Interviewer: The target is the Nitrosopumilus output domain-containing protein from Ignicoccus: MPKYPDFLRQVFNVVIAEHQNEIGSRLASDLRRMVWTAESKFKFNSFEVEDPREGLKKYFETEFAEVLKLLKPYKNVVEDLIEKVEEYYGKELAEILREKYKKIVSKEN

The starting binder is a nanobody, numbered sequentially along its chain: QVQLQESGGGLVQAGGSLRLSCAVSGITFSDSFLYWYRQAPGKQRELVAIIYTDGSTKYADSAKGRFTISRDNTKNTVYLQMDNLKPEDTAVYYCNASNPYGTYWGQGTQVTVSS

Modelled complex:
């Protein structure tokens, strides 16, 4: 299993780059910095997580949620991210990310 | 090409001190978060300390009060001062640098603390 969350951030950076024309250079830069910061905060919270799958679940529910809030109007970007998460980590983790995004879109921030 | 080169590891008696160094090239050092991790035999790799771009720091509970992370942006080098070393600090220590575009690892340096 790829190391959390370093590999995941690399995946997200690829997705952001693929959508840069749609979302613009400023938002792309902000997203990269926000994911970078979120990863840093999560690394301290994940010291005792032995299961990378549980670590990623926790990350989606905590530090990464702030990144998803910036992506509220960009469903196609989030769908591409979910597809890559499914590819590398499986359906269960992809669905956790999908459900988190649905909750964010349906609720006031 | 990005390179992280750790040095300063070795064998030390319990209660002793070591200073680890990590020289970084191929990325903008001043725009990077710098980390020290360690991995003991049979255990998961664990974060020991981070120093942010503004110089602020955070430490794992196991390191607080004994270890100090610092950085010298003029030498592109991050340090870990380890004091009052204990046998449980025995591990390979890894330098790690991260910026918005990537994450980079050193090869590690062995620290062995004997009783």
């Amino acid at each position: 299993m790829p190391k959390y969350p370093d590999f995941l951030r690399q995946v997200f950076n690829v997705v952001i780059a693929e959508h840069q024309n749609e979302i613009g250079s400023r938002l792309a830069s902000d997203l990269r910095r926000m994911v970078w910061t979120a990863e840093s905060k999560f690394k301290f919270n994940s010291f005792e997580v032995e299961d990378p799958r549980e670590g990623l679940k926790k990350y989606f529910e905590t530090e990464f949620a702030e990144v998803l809030k910036l992506l509220k109007p960009y469903k196609n970007v989030v769908e591409d991210l979910i597809e890559k998460v499914e590819e590398y980590y499986g359906k269960e983790l992809a669905e956790i990310l999908r459900e988190k995004y649905k909750k964010i879109v349906s609720k006031e921030n | 090409q990005v390179q992280l080169q750790e040095s300063g590891g070795g064998l030390v008696q319990a209660g002793g001190s070591l200073r680890l160094s990590c020289a970084v090239s191929g990325i903008t050092f001043s725009d990077s978060f710098l980390y020290w991790y360690r991995q003991a035999p049979g255990k998961q790799r664990e974060l020991v300390a981070i120093i942010y771009t503004d110089g602020s720091t955070k430490y794992a509970d196991s390191a607080k009060g004994r270890f100090t992370i610092s950085r010298d942006n003029t030498k592109n080098t991050v340090y870990l001062q380890m004091d009052n070393l204990k046998p449980e600090d025995t591990a390979v220590y890894y330098c790690n640098a991260s910026n918005p575009y990537g994450t980079y690892w050193g090869q590690g340096t062995q620290v062995t603390v004997s009783s």

Designer: Every structure and every effect on binding we discuss is computed, not measured.

Interviewer: The first round is T103→S, in the binder's CDR3 loop, where threonine hydrogen-bonds to target R9. What happens?

Designer: It comes out ahead in the prediction and becomes the incumbent. Serine only grazes target D6 and R9, but binder S98 gains a hydrogen bond to R9. Dropping the methyl group may let the arginine settle differently against the loop.

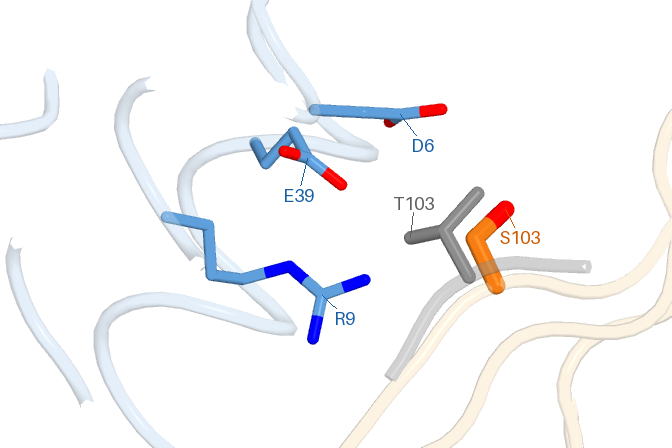
T103→S, with the old side chain gray, the new one orange, and target D6, R9 and E39 blue. In every panel, a dashed line is a polar contact in that particular model; the text goes by what most predictions agree on, which may be fewer bonds.

Interviewer: Binder Y59, in CDR2, has no steady contact with the target. What does Y59→G do?

Designer: Predicted affinity is about the same, so the incumbent stays. Glycine brushes target F44, and binder R45 is no longer near the similarly charged target K3. Neither change seems to count for much.

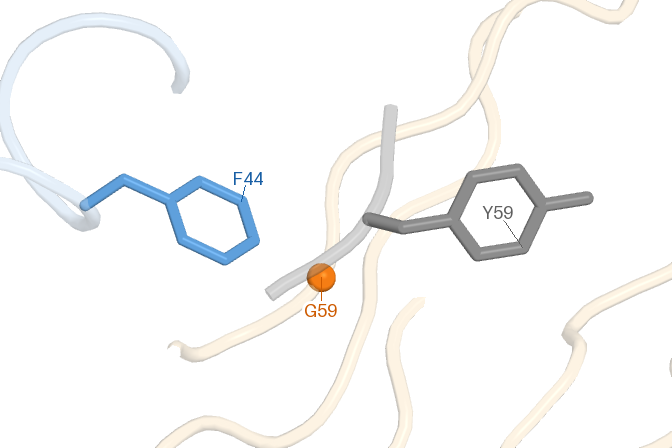
Y59→G beside target F44.

Interviewer: In CDR1, binder S32 lightly touches target W36. How does S32→K fare?

Designer: It is far less likely to bind, by the model, and is dropped. No reliable bound arrangement emerges, so I can only infer that a long, charged side chain is hard to fit beside that tryptophan.

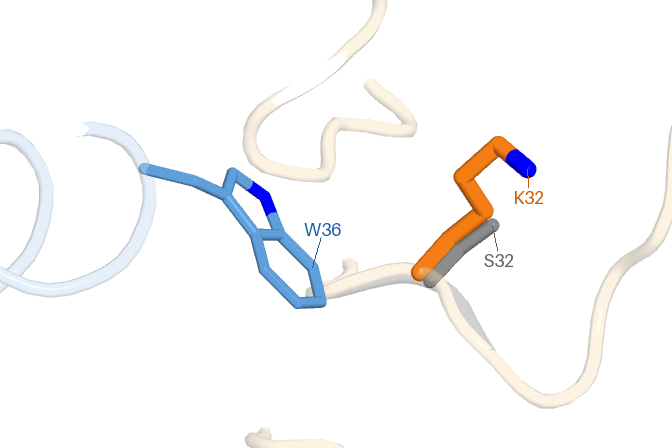
S32→K laid onto the earlier design's pose, with target W36.

Interviewer: Binder Y52, in CDR2, makes only slight contact with target S40 in the incumbent. What about Y52→H?

Designer: Predicted affinity increases, and H52 joins S103 in the incumbent. Histidine hydrogen-bonds to target S40 and rests against F44, while binder Y35 gains its own hydrogen bond to S40. The smaller ring, with its polar nitrogens, probably suits a spot where a hydroxyl lies beside an aromatic surface.

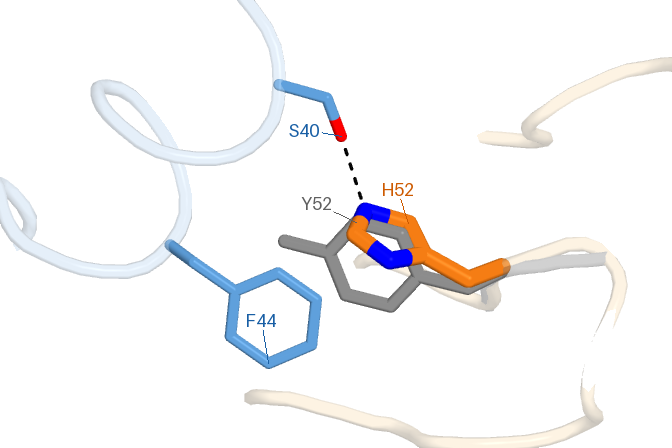
Y52→H with target S40 and F44, the old binder laid onto the new pose.

Interviewer: T57→S trims a CDR2 residue that skims target F44. Does the model respond?

Designer: The edit is predicted to be tolerated, without gain, and is not kept. Serine skims F44 too, and binder H52 now leans on target S40. The threonine's methyl group appears to contribute little.

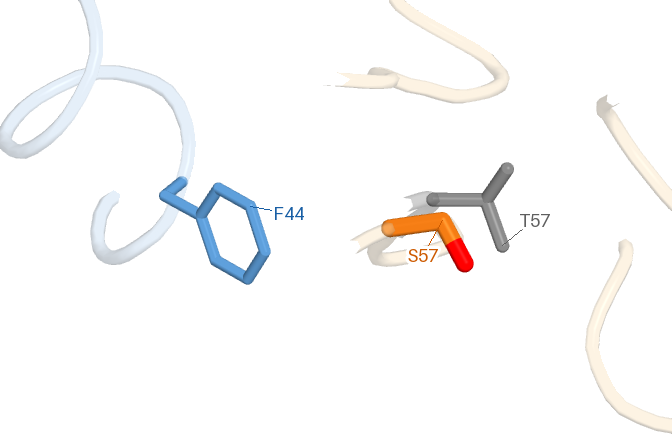
T57→S near target F44.

Interviewer: Back in CDR3, binder S103 is in faint contact with target R9. What comes of S103→R?

Designer: It underperforms badly in silico, so serine remains. The model cannot place this variant with confidence. Arginine would bring bulk and positive charge close to target R9 and K43. Since serine also beats threonine, the position seems to favor a small side chain.

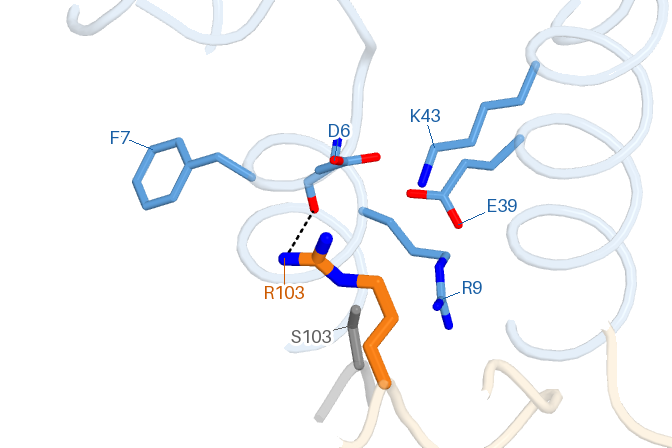
S103→R among target D6, F7, R9, E39 and K43.

Interviewer: Binder F33, in CDR1, lies against target W36, T37 and S40. How does F33→Y compare?

Designer: It comes out level in the prediction, and phenylalanine stays. Tyrosine holds on to W36 and S40 but loses T37. Its added hydroxyl finds no hydrogen bond on the target, which may be why nothing is gained.

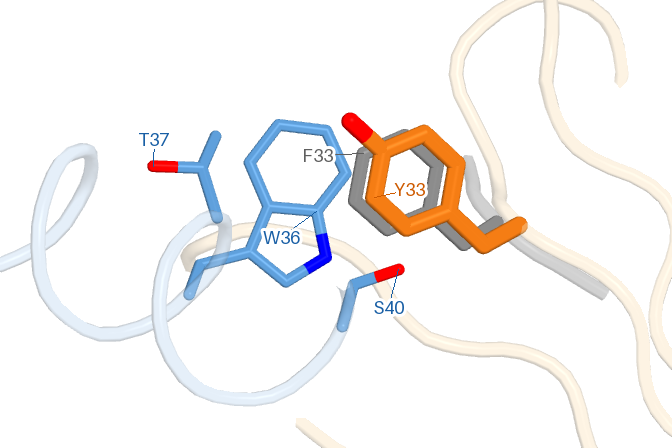
F33→Y with target W36, T37 and S40.

Interviewer: In this incumbent, binder S32 has no lasting target contact. What does S32→A give?

Designer: No real change in predicted affinity, so the incumbent stands. Alanine has no steady partner either. That suggests the serine hydroxyl is dispensable, and that lysine's trouble comes from its size or charge.

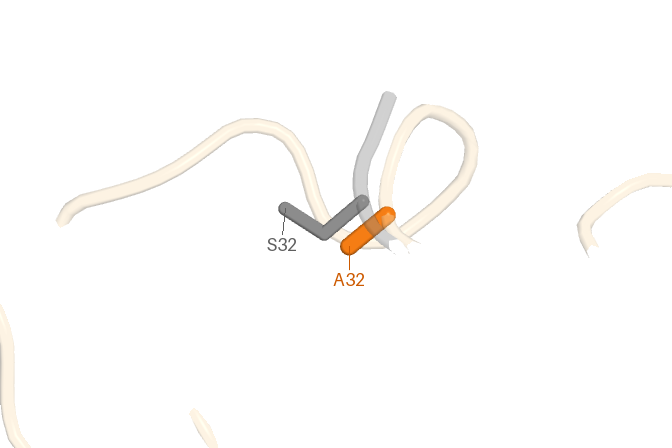
S32→A, with no target residue close enough to be drawn.

Interviewer: F33→H puts a polar ring where the binder meets target W36, T37 and S40. What is the result?

Designer: By the model, it is about as likely to bind, and it is not adopted. Histidine still sits against W36 and S40, though the T37 contact goes, as does the hydrogen bond from binder Y35 to S40. Neither looks essential.

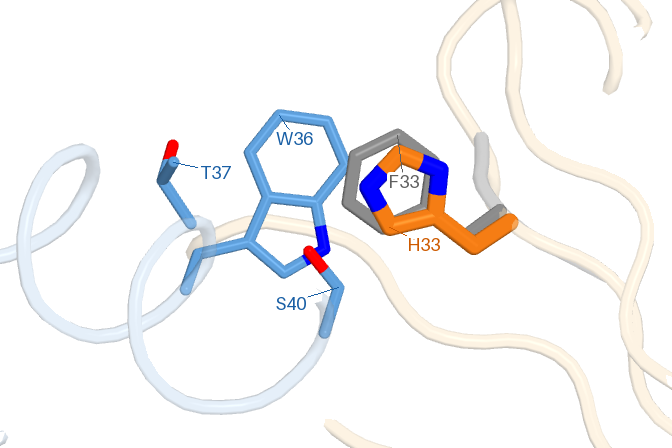
F33→H alongside target W36, T37 and S40.

Interviewer: Binder Y35, also in CDR1, hydrogen-bonds to target S40 and lies along K43. What follows from Y35→G?

Designer: Predicted affinity decreases sharply, and tyrosine is retained. There is no trustworthy complex to inspect. Because the previous round loses the hydrogen bond at no apparent cost, the likelier cause is the missing ring against K43, or a backbone loosened by glycine.

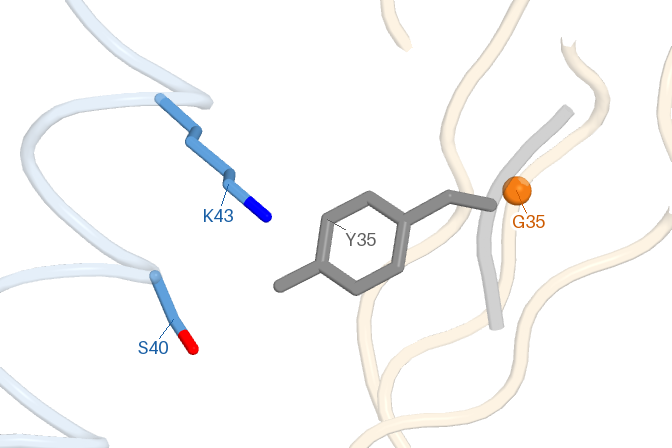
Y35→G with target S40 and K43.

Interviewer: F33→I swaps the ring contacting target W36, T37 and S40 for a branched aliphatic group. Where does that land?

Designer: Roughly even in silico, leaving the incumbent in place. Isoleucine keeps only W36, and binder H52 loses its hydrogen bond to target S40. With tyrosine, histidine and isoleucine all tolerated, this position seems not to need an aromatic ring in this background.

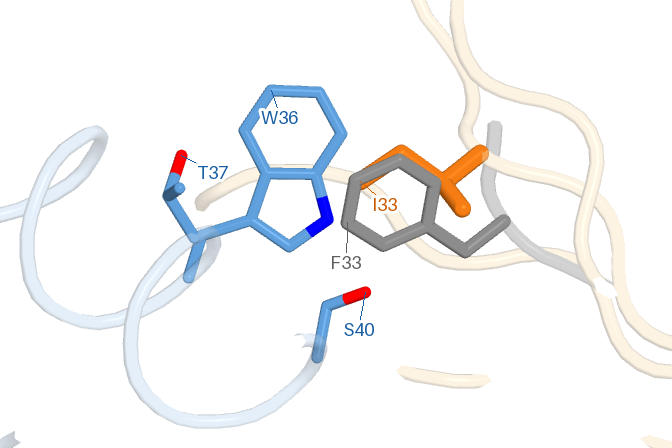
F33→I next to target W36, T37 and S40.

Interviewer: Binder P100, in CDR3, nestles against target R32 and W36, and its backbone hydrogen-bonds to N13. What does P100→L do?

Designer: It is predicted to be severely damaging and is discarded. The model settles on no convincing complex. Proline restricts the backbone, so it plausibly holds the loop in the shape those contacts need, while leucine is both bulkier and more flexible.

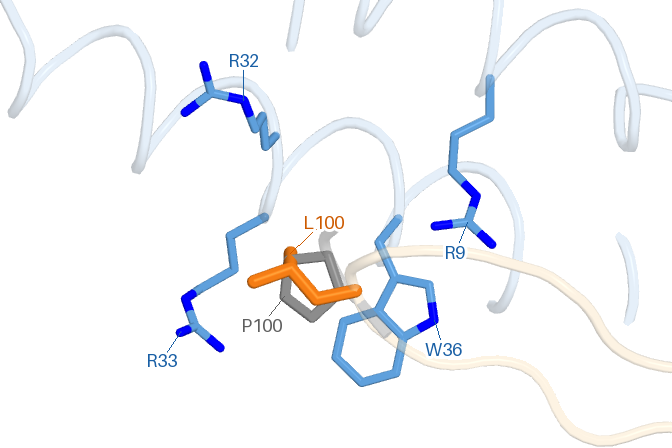
P100→L with target R9, R32, R33 and W36.

Interviewer: Nearby, binder S98 hydrogen-bonds to target R9 and W36, and its backbone also bonds to W36. How about S98→V?

Designer: That falls far behind in the prediction, so S98 stays. The variant's placement is too uncertain to read contacts from. Valine has no hydroxyl to offer, and its branching may crowd a tight polar site.

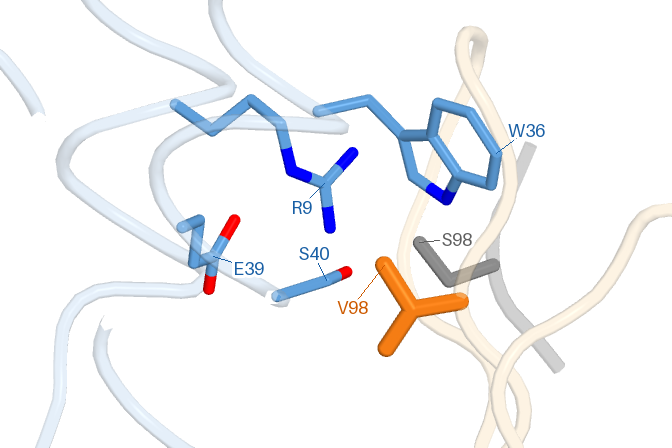
S98→V amid target R9, W36, E39 and S40.

Interviewer: Y59→G comes up again, now on the incumbent carrying H52, where binder Y59 grazes target F47. What does the model say?

Designer: It outperforms the incumbent in silico by a wide margin and replaces it. Glycine itself only grazes F47, but binder K58 gains a salt bridge to target E48. Binder F33 shifts from target W36 and T37 to K41 and F44, and binder Y35 loses its hydrogen bond to S40.

Glycine may free CDR2 to reseat itself. The same edit is neutral earlier, when the only sequence difference is tyrosine at binder position 52, so the benefit may depend on H52. Variation between predictions could also contribute.

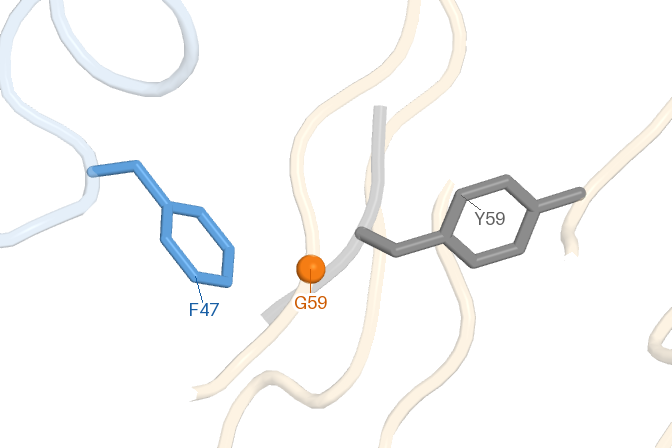
Y59→G beside target F47.

Interviewer: Binder K58 lies across target F44 and F47, hydrogen-bonds to the F44 backbone and pairs with E48. What is the effect of K58→M?

Designer: A large decrease in predicted affinity, so lysine is kept. No dependable bound structure results. Methionine could supply similar nonpolar contact, but neither the salt bridge nor that hydrogen bond, which points to lysine's charged tip as the important part.

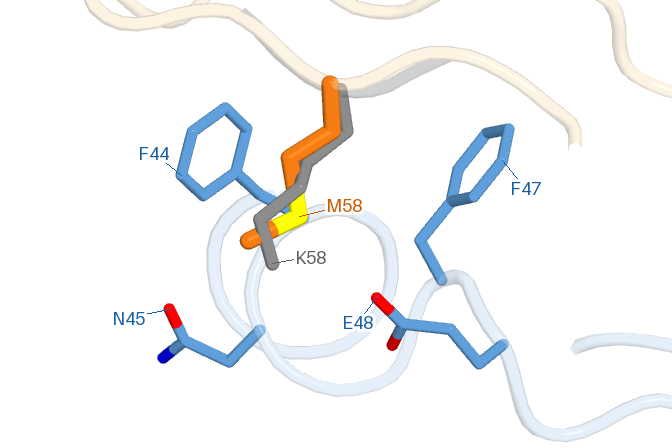
K58→M laid onto the earlier design's pose, with target F44, N45, F47 and E48.

Interviewer: Binder I50, in CDR2, presses against target K43, F44 and F47. How does I50→G turn out?

Designer: The model finds it much less likely to bind, and it is rejected. Its position on the target is unresolved. Removing the side chain probably leaves a cavity against the two phenylalanines, and may also weaken the binder's own fold.

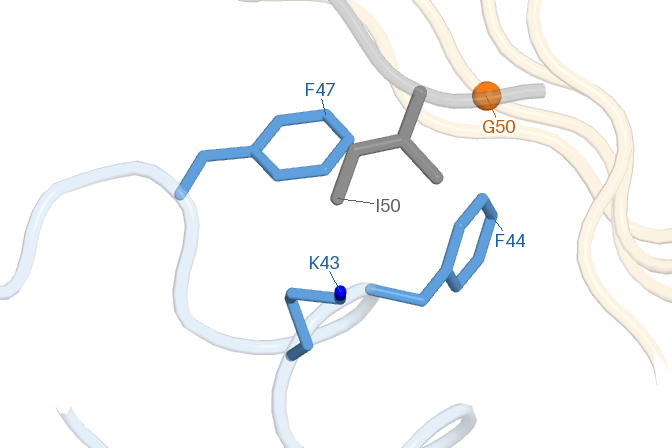
I50→G with target K43, F44 and F47.

Interviewer: Which design is best overall?

Designer: The one carrying T103→S, Y52→H and Y59→G. It comes out far ahead of the start in the prediction, although its modelled interface is only moderately confident. Its sequence is: QVQLQESGGGLVQAGGSLRLSCAVSGITFSDSFLYWYRQAPGKQRELVAIIHTDGSTKGADSAKGRFTISRDNTKNTVYLQMDNLKPEDTAVYYCNASNPYGSYWGQGTQVTVSS

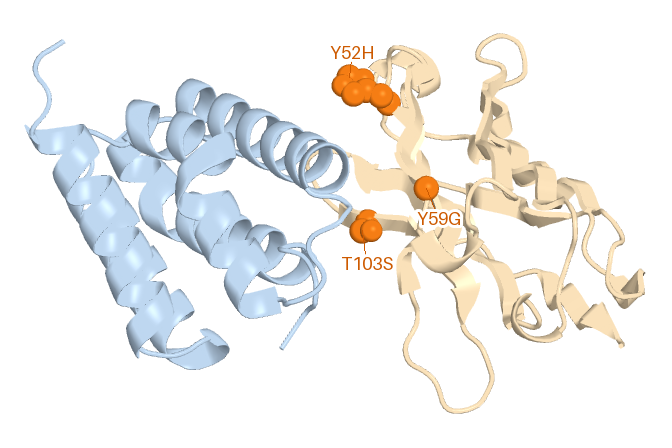
The whole final complex, target pale blue and binder pale orange, with side chains that differ from the start as orange spheres.

Interviewer: So what does this target want from a binder?

Designer: The predictions favor a CDR3 that presents its backbone to target R9, N13 and W36. That goes with a small hydroxyl side chain at binder position 98, proline at 100 against target R32, R33 and W36, and a small residue at 103.

Around target K43, F44 and F47, they favor substantial nonpolar cover from binder Y35 and I50, with the compact H52 ring beside F44. Binder K58 adds a positive charge for target E48, and glycine at 59 is favored in the H52 background. Binder L47 and A60 also meet target F47, and binder D31 pairs with target R33, but no edit tests them.

Binder positions 33 and 57 accept the substitutions tried, at least before G59 arrives. The predictions argue against long, positive side chains at binder positions 32 and 103, glycine at 35 or 50, and nonpolar replacements for S98, P100 or K58.